# Designing a minibinder against a Streptomyces single-stranded DNA-binding protein

The target was a single-stranded DNA-binding protein from Streptomyces.

Target sequence: MNDTLVTIVGNVATGVEYRETPAGGMARFRFAVTARRWDRERSAWADGHTSFYTVNAWRQLGANLAASVAVGEPLVVHGRLRVREEPADGRDGPRRTFVDIEAVAAGHDLTRGTAAFRRGGGKRQSEHLVTERRSEGSSPAPEPVPT

Starting minibinder: MSKKEELIRLFEELIEAFKEKDLKAFKEIAKKLGIDSDVRKIMIALFKKGDDEEVYKDLIDIIKDIEKRKLQ

A model of the two together, with the target as the first chain:
């Protein structure tokens, strides 16, 4: 089956839930997308419908989102669309539609502000500078709680 | 009354304004709490979607997240 790839632009609606699992980290949050609508009476753009999505992100992307974004922040999210209908308890109750985005890439929407980028290792992590420790030559442990 | 107790009361009033469908009070309390304007727009959008269970859950989640950060 072909994936449905979408790009959505909006704001983080809920705090990022982040969970470490044996398969890797997973982040989950709600995301609000507000359509722009031309208002003929005012000759101006106005906010239209707001749609809400659940964004899921795995492993490094999930960890980076959890560390980088908070409620209200403007994002561009690119990912795979998943639409699920869940029958209510196997009865004739109302069906629930769930709309998930499995994120492939995400970033701050710079039309709305600035962001600070931190590279996740331009060199291999094993190339960290090794600080040579000379015991007592550099940093004795002072009393951290004497008063 | 401590600042924390005052904030808790205002957040309770915010939720009550939603339950009573009082949009004017909801907007006023959100401003008084110093909630960012982009976040207030999201909250108002959810308010206007009405009594949908997922809308209620999303709105409560936002409010609780903000409350947690302000009470730290």
């Amino acid at each position: 089956m072909n994936d449905t790839l979408v790009t959505i632009v909006g704001n983080v609606a809920t705090g990022v839930e982040y969970r470490e699992t044996p398969a890797g980290g997973m982040a989950r949050f709600r995301f609000a997308v507000t359509a722009r609508r031309w208002d003929r009476e005012r000759s101006a753009w106005a906010d239209g419908h707001t749609s809400f999505y659940t964004v899921n992100a795995w492993r490094q992307l999930g960890a980076n989102l959890a560390a980088s974004v908070a409620v209200g922040e403007p994002l561009v999210v690119h990912g795979r669309l998943r639409v699920r209908e869940e029958p209510a308890d196997g009865r004739d109750g109302p069906r629930r539609t769930f709309v998930d985005i499995e994120a492939v890439a995400a970033g701050h929407d710079l039309t709305r502000g600035t962001a600070a980028f931190r590279r996740g290792g331009g060199k291999r992590q094993s190339e960290h500078l090794v600080t040579e420790r000379r015991s007592e030559g550099s940093s004795p442990a002072p009393e951290p709680v004497p008063t | 009354m401590s600042k924390k107790e005052e904030l808790i009361r205002l957040f309770e009033e915010l939720i009550e304004a939603f339950k009573e469908k009082d949009l004017k009070a909801f907007k006023e309390i959100a401003k008084k709490l110093g909630i960012d304007s982009d976040v207030r727009k999201i909250m108002i959008a959810l308010f206007k979607k009405g009594d949908d269970e997922e809308v209620y859950k999303d709105l409560i989640d936002i409010i609780k997240d903000i409350e947690k950060r302000k009470l730290q």

Every structure and every effect on binding described here came from computation, with nothing measured at the bench.

## Trial 1: I35V/D38M

I35V/D38M was predicted to help binding and became the parent sequence. In binder helix 3, Asp38 had only grazed the target's Asn11 and Gly72, whereas the flexible, nonpolar Met38 packed against Asn11. Loop position 35 made no lasting contact either way. Additional packing appeared on target Phe52 and Thr14. Methionine may suit this spot better than a charge, though it was never tested alone.

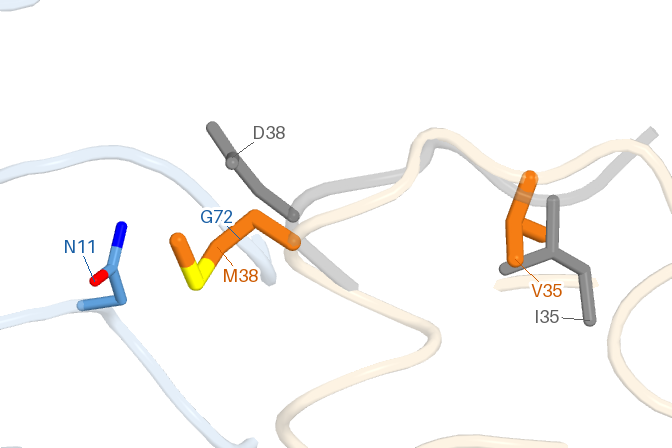
D38M and I35V with target Asn11 and Gly72, showing old side chains in gray, new ones in orange and target residues in blue. Only one of the repeated predictions is pictured each time, with dashes for its possible hydrogen bonds; the text counts only contacts that most of the models share.

## Trial 2: D58E/D65G

The D58E/D65G variant was predicted to bind far worse. In helix 4, Asp58 had packed against the target's Thr14 and Arg30, forming a salt bridge with the arginine, while Asp65 had rested on target Val71. The variant could not be placed reliably on the target. Glutamate keeps the charge but reaches farther, and glycine removes a side chain and can weaken a helix, so either might have been responsible.

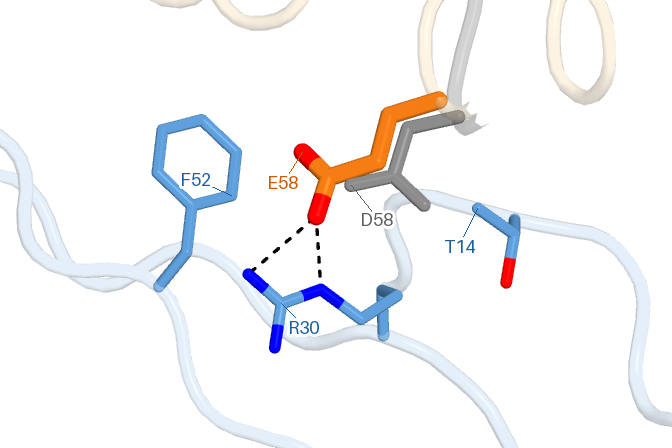
D58E with target Thr14, Arg30 and Phe52.

## Trial 3: E54Q

Judged against the parent sequence, E54Q improved predicted binding and was carried forward. This helix 4 residue gave up a salt bridge with target Arg30 but still packed against it. Binder Asp58 already paired with that arginine, so a neutral amide may have preserved the fit while easing the crowding of negative charges.

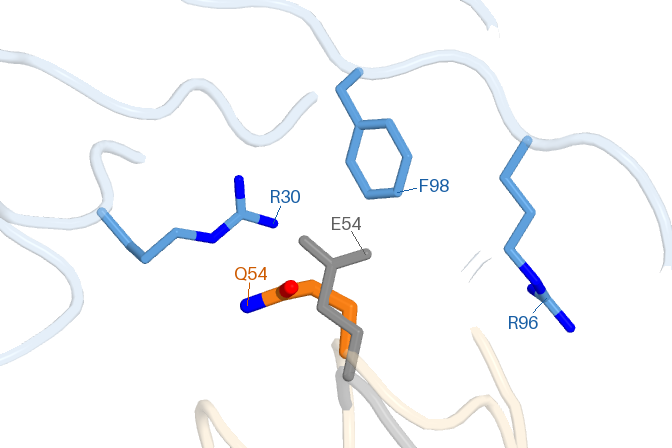
E54Q with target Arg30, Arg96 and Phe98.

## Trial 4: E5A

E5A seemed not to matter for predicted binding and was set aside. Neither glutamate nor alanine at this helix 1 position stayed in touch with the target.

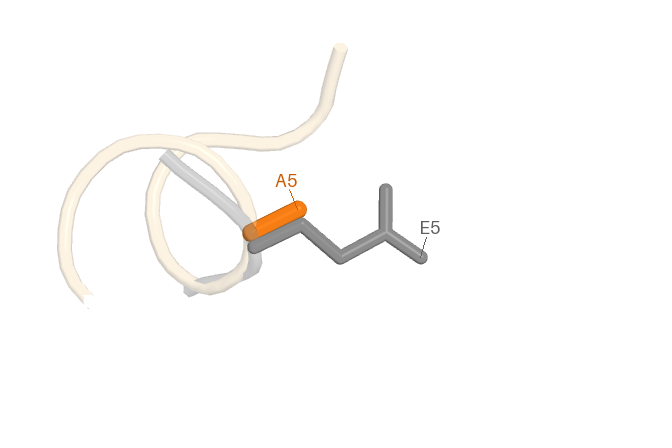
E5A, with no target residue near enough to show.

## Trial 5: D58S/D61N

For D58S/D61N, the modelled interface bound much more weakly. Ser58 lost the salt bridge to target Arg30 and only brushed that residue and Thr14. One helical turn along, Asn61 kept the packing on Thr14 and added a hydrogen bond to the backbone of target Gly15, while binder Gln54 gained contact with target Phe98. These additions apparently could not make up for losing Asp58, the likelier cause of the drop.

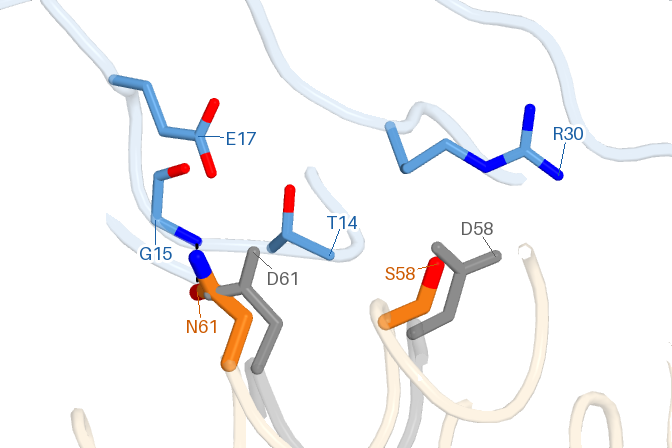
D61N and D58S with target Thr14, Gly15, Glu17 and Arg30.

## Trial 6: K41R/D58G

Relative to the parent sequence, K41R/D58G sharply diminished predicted binding. Lys41 in helix 3 had made only glancing contact with target Asp47, and arginine preserved its charge. Glycine, however, removed the side chain that had engaged target Thr14 and Arg30. No dependable binding arrangement emerged. Another large loss involving Asp58 pointed to its importance, although each replacement had come with a second substitution.

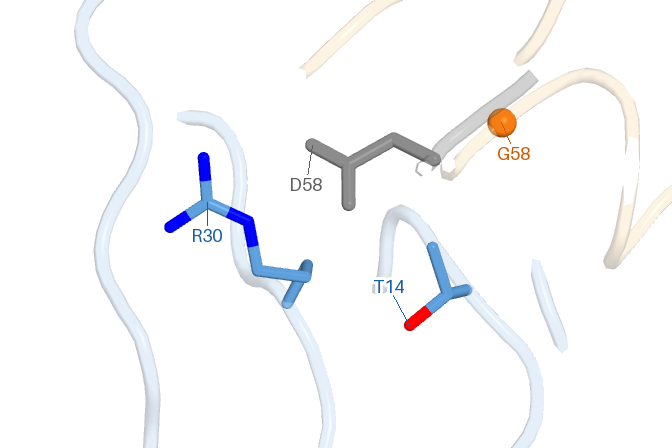
D58G, overlaid on the parent sequence's pose, with target Thr14 and Arg30.

## Trial 7: K49N/D61S

K49N/D61S looked helpful for binding in the predictions and became the new parent sequence. In helix 3, Lys49 had packed on target Phe52, while the shorter Asn49 lay against target His49. Ser61 retained the Thr14 contact and hydrogen-bonded to the target's Gly15 backbone, a natural role for a small hydroxyl side chain. Binder Asp51 also gained a salt bridge with target Arg96.

Neither substitution could be credited separately. Asn61 had reached the same backbone in trial 5, which strengthened the suspicion that D58S caused that earlier loss.

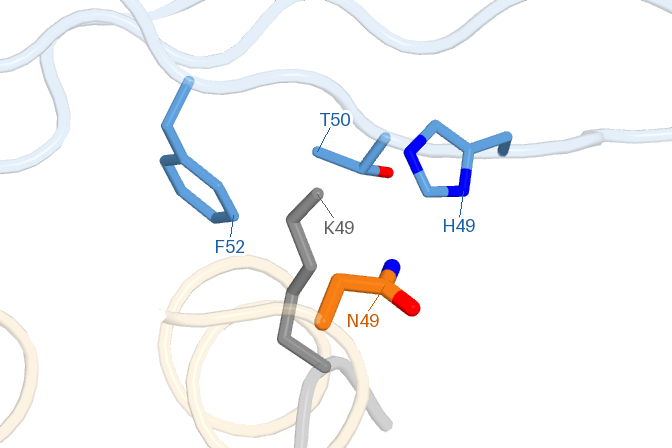
K49N with target His49, Thr50 and Phe52.

## Trial 8: L33M/K57A

The L33M/K57A variant was expected to bind about as well as the parent sequence, which stayed in place. Position 33 in helix 2 and position 57 in helix 4 lacked persistent target contacts before and after. A like-charge approach between binder Glu53 and target Asp89 disappeared without evident benefit.

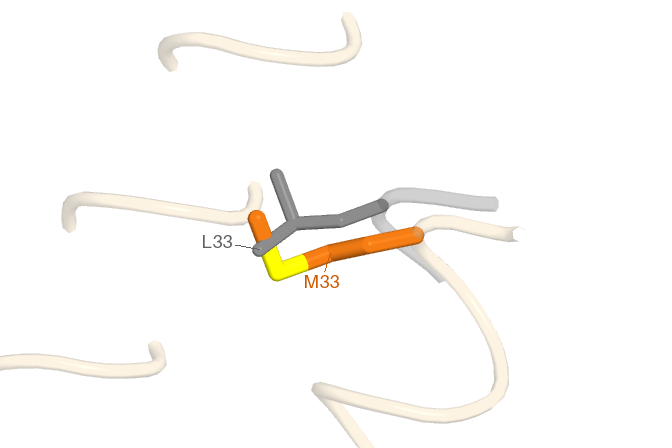
L33M, with no target residue within drawing distance.

## Trial 9: K64R/D65N

Compared with the parent sequence, K64R/D65N brought no real change in predicted binding and was not kept. Position 64 in helix 4 stayed clear of the target, and Asn65 packed on target Val71 as Asp65 had. Binder Asn49 lost its contact with target His49. Asparagine is close to aspartate in shape and remains polar, suggesting that charge at position 65 was dispensable in this background.

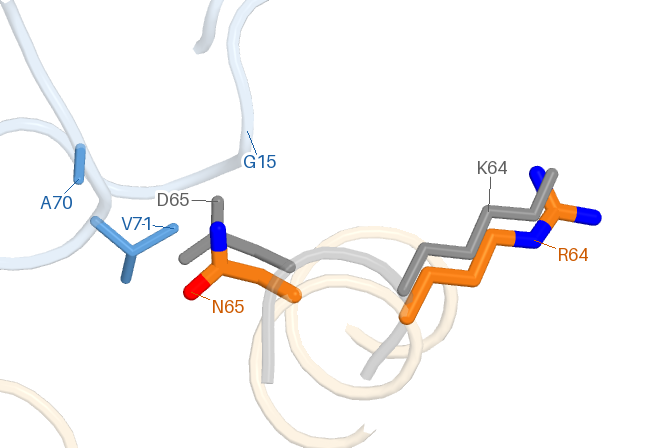
D65N and K64R with target Gly15, Ala70 and Val71.

## Trial 10: K4R

K4R appeared neutral for computed binding and was left behind. It exchanged one positive side chain for another in helix 1, and neither held a contact with the target.

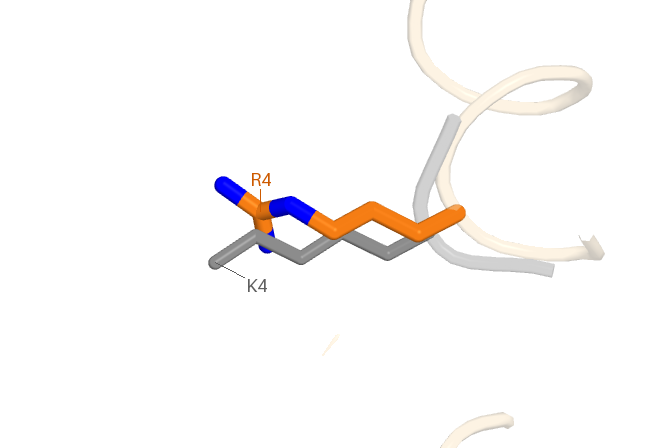
K4R, with no target residue close enough to include.

## Trial 11: E12R

With E12R, the interface was predicted to bind essentially as before, so the parent sequence stood. Even a charge reversal went unnoticed at this helix 1 position, presumably because neither side chain engaged the target.

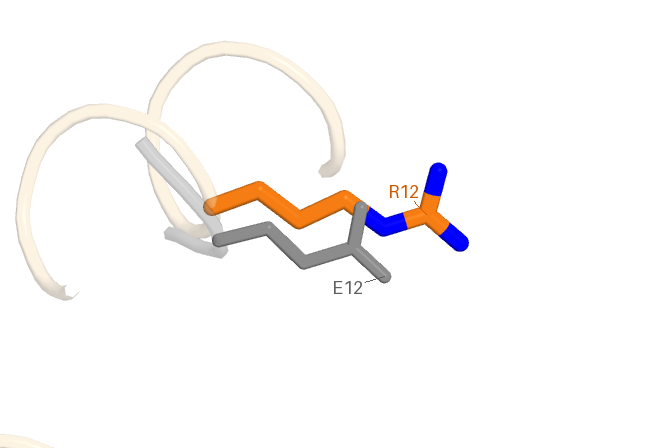
E12R, with no target residue near enough to appear.

## Trial 12: D51S/Q54D

Set against the parent sequence, D51S/Q54D reduced predicted binding. Loop residue Asp51 had packed on the target's Arg96 and Phe98 and formed a salt bridge with Arg96. Ser51 still touched and hydrogen-bonded to the arginine but left Phe98. Asp54 took over the salt bridge, losing the packing that Gln54 had made on target Arg30 and Phe98.

The like-charge approach of binder Glu53 to target Asp89 also vanished. The lost packing may have outweighed that relief, and as in trial 3, the design with glutamine at position 54 fared better than the one with an acid.

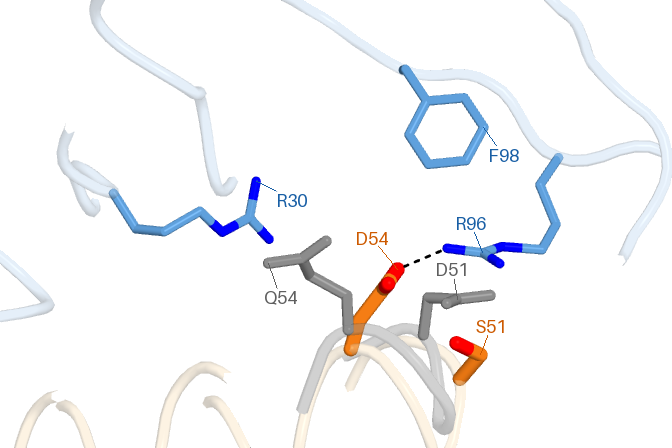
Q54D and D51S with target Arg30, Arg96 and Phe98.

## Trial 13: S37P/K64R

S37P/K64R made little difference to modelled binding and was not adopted. Neither position 37 in helix 3 nor position 64 in helix 4 had a sustained target contact in either form. Binder Asn49 again slipped off target His49, suggesting that this contact contributed little.

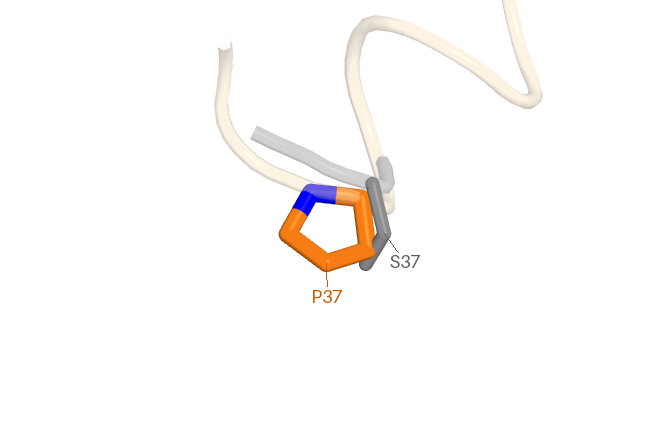
S37P, with no target residue close enough to display.

## Trial 14: E16A/I62T

The E16A/I62T variant was predicted to bind better and took over as the parent sequence. Position 16 in helix 1 remained out of contact. In helix 4, Ile62 had packed on target Thr14, whereas Thr62 hydrogen-bonded to the backbone of target Ala13 and packed on Val71. Threonine offers both a hydroxyl and a methyl group, which plausibly suited this mix of backbone and nonpolar surface, though I62T was not tested alone.

Elsewhere, binder Ile42 gained packing on target Asn11, and binder Asn49 moved from target His49 to Phe52. Binder Asp52 replaced Asp51 as the partner of target Arg96, and Gln54 left target Arg30.

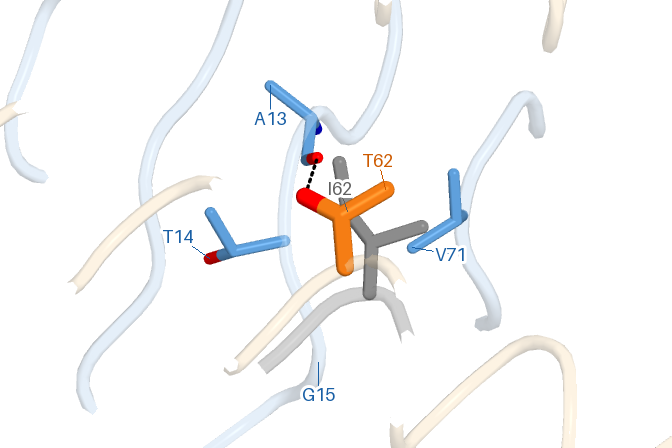
I62T with target Ala13, Thr14, Gly15 and Val71.

## Trial 15: D65L

Next to the parent sequence, D65L greatly weakened predicted binding. By now Asp65 packed on the target's Gly15, Ala70 and Val71 and hydrogen-bonded to the Val71 backbone. Leucine still touched Gly15 and Val71, but its side chain cannot form that bond.

The damage spread, with binder Thr62 losing target Val71, binder Arg69 losing its bond to the target's Val69 backbone, and binder Gln54 losing target Arg96. Given the earlier tolerance for asparagine, position 65 seemed to need a compact polar group despite its nonpolar neighbors.

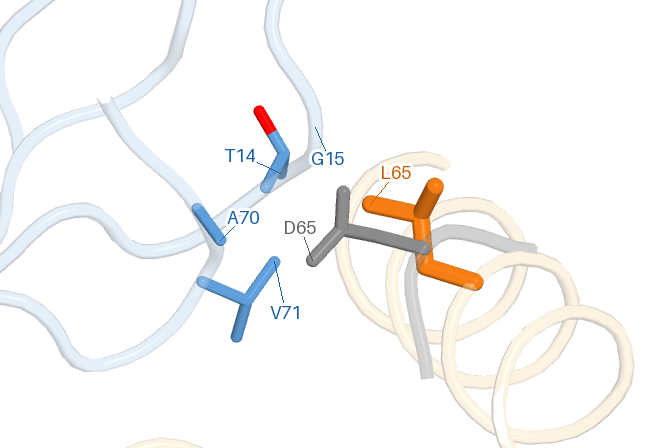
D65L with target Thr14, Gly15, Ala70 and Val71.

## Trial 16: G50F/R69I

G50F/R69I was predicted to hurt binding. Near the end of helix 4, Arg69 had hydrogen-bonded to the backbone of target Val69 and packed on Ala70, and the shorter, nonpolar isoleucine did neither. Loop position 50 had no stable target contact as glycine or phenylalanine.

Binder Val55 gained packing on target Phe52, but Met38 lost target Asn11, and Ala45 lost target Thr50 and Phe52. The missing arginine, a loop strained by replacing glycine, or both could explain the decline.

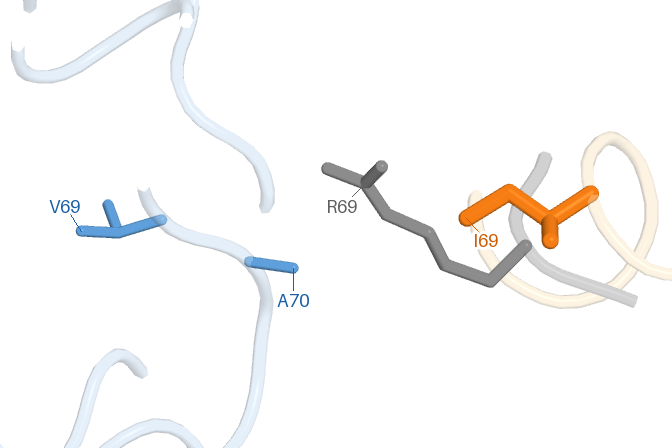
R69I with target Val69 and Ala70.

## Trial 17: I42V/L46E

For I42V/L46E, the computed interface bound far more poorly. In helix 3, the smaller Val42 kept target Ala13 but lost Asn11. Glu46 still lay against target Phe52, putting a charge where leucine had offered a hydrophobic partner for the ring.

Binder Asp51 and Glu53 replaced Asp52 in pairing with target Arg96, and Gln54 shifted from target Arg96 and Phe98 to Arg30. Poorer nonpolar packing was the likely problem, though the two substitutions were not separated.

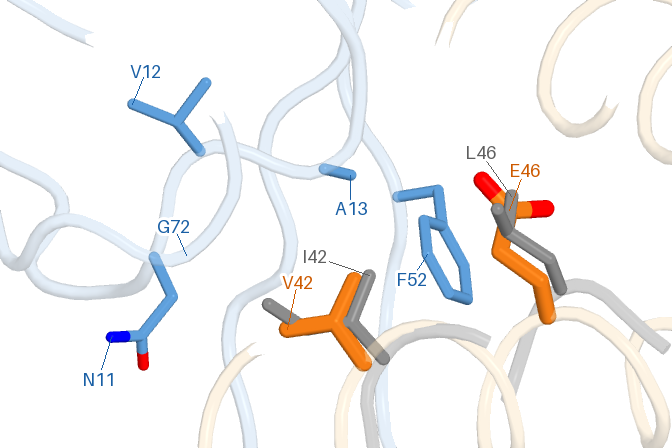
I42V and L46E with target Asn11, Val12, Ala13, Phe52 and Gly72.

## What the predictions favor for this target

The best design came from trial 14 and carried E16A/I35V/D38M/K49N/E54Q/D61S/I62T. Its interface was modelled with confidence, and it was predicted to bind far better than the starting design.

Final minibinder: MSKKEELIRLFEELIAAFKEKDLKAFKEIAKKLGVDSMVRKIMIALFKNGDDEQVYKDLISTIKDIEKRKLQ

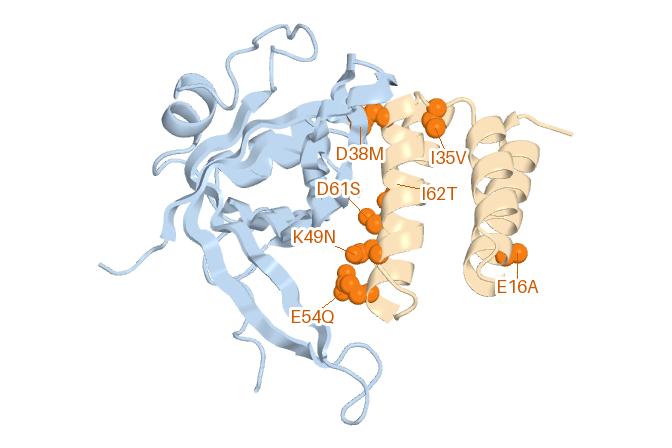
The final complex, with the target in pale blue, the binder in pale orange and side chains that differ from the start as orange spheres.

On binder helix 3, the predictions favored a largely nonpolar face. Met38 and Ile42 covered target Asn11 and its surroundings, Val39 met target Val71, and Ala45 and Leu46 joined the polar Asn49 around target Phe52. At the edges, binder Lys41 paired with target Asp47, and loop residue Asp52 with target Arg96.

On helix 4, they favored polar side chains of the right reach: aspartate at 58 for target Arg30, and neutral glutamine at 54 against target Arg96 and Phe98. Binder Ser61, Thr62, Asp65 and Arg69 hydrogen-bonded to the target backbone at Gly15, Ala13, Val71 and Val69, respectively.

The clearest thing to avoid was leucine in place of the polar residue at 65. Paired substitutions also argued against replacing Asp58, even with glutamate, against trimming Ile42 while charging position 46, and against bulky hydrophobes at 50 and 69 together. Substitutions confined to positions away from the interface offered no predicted gain.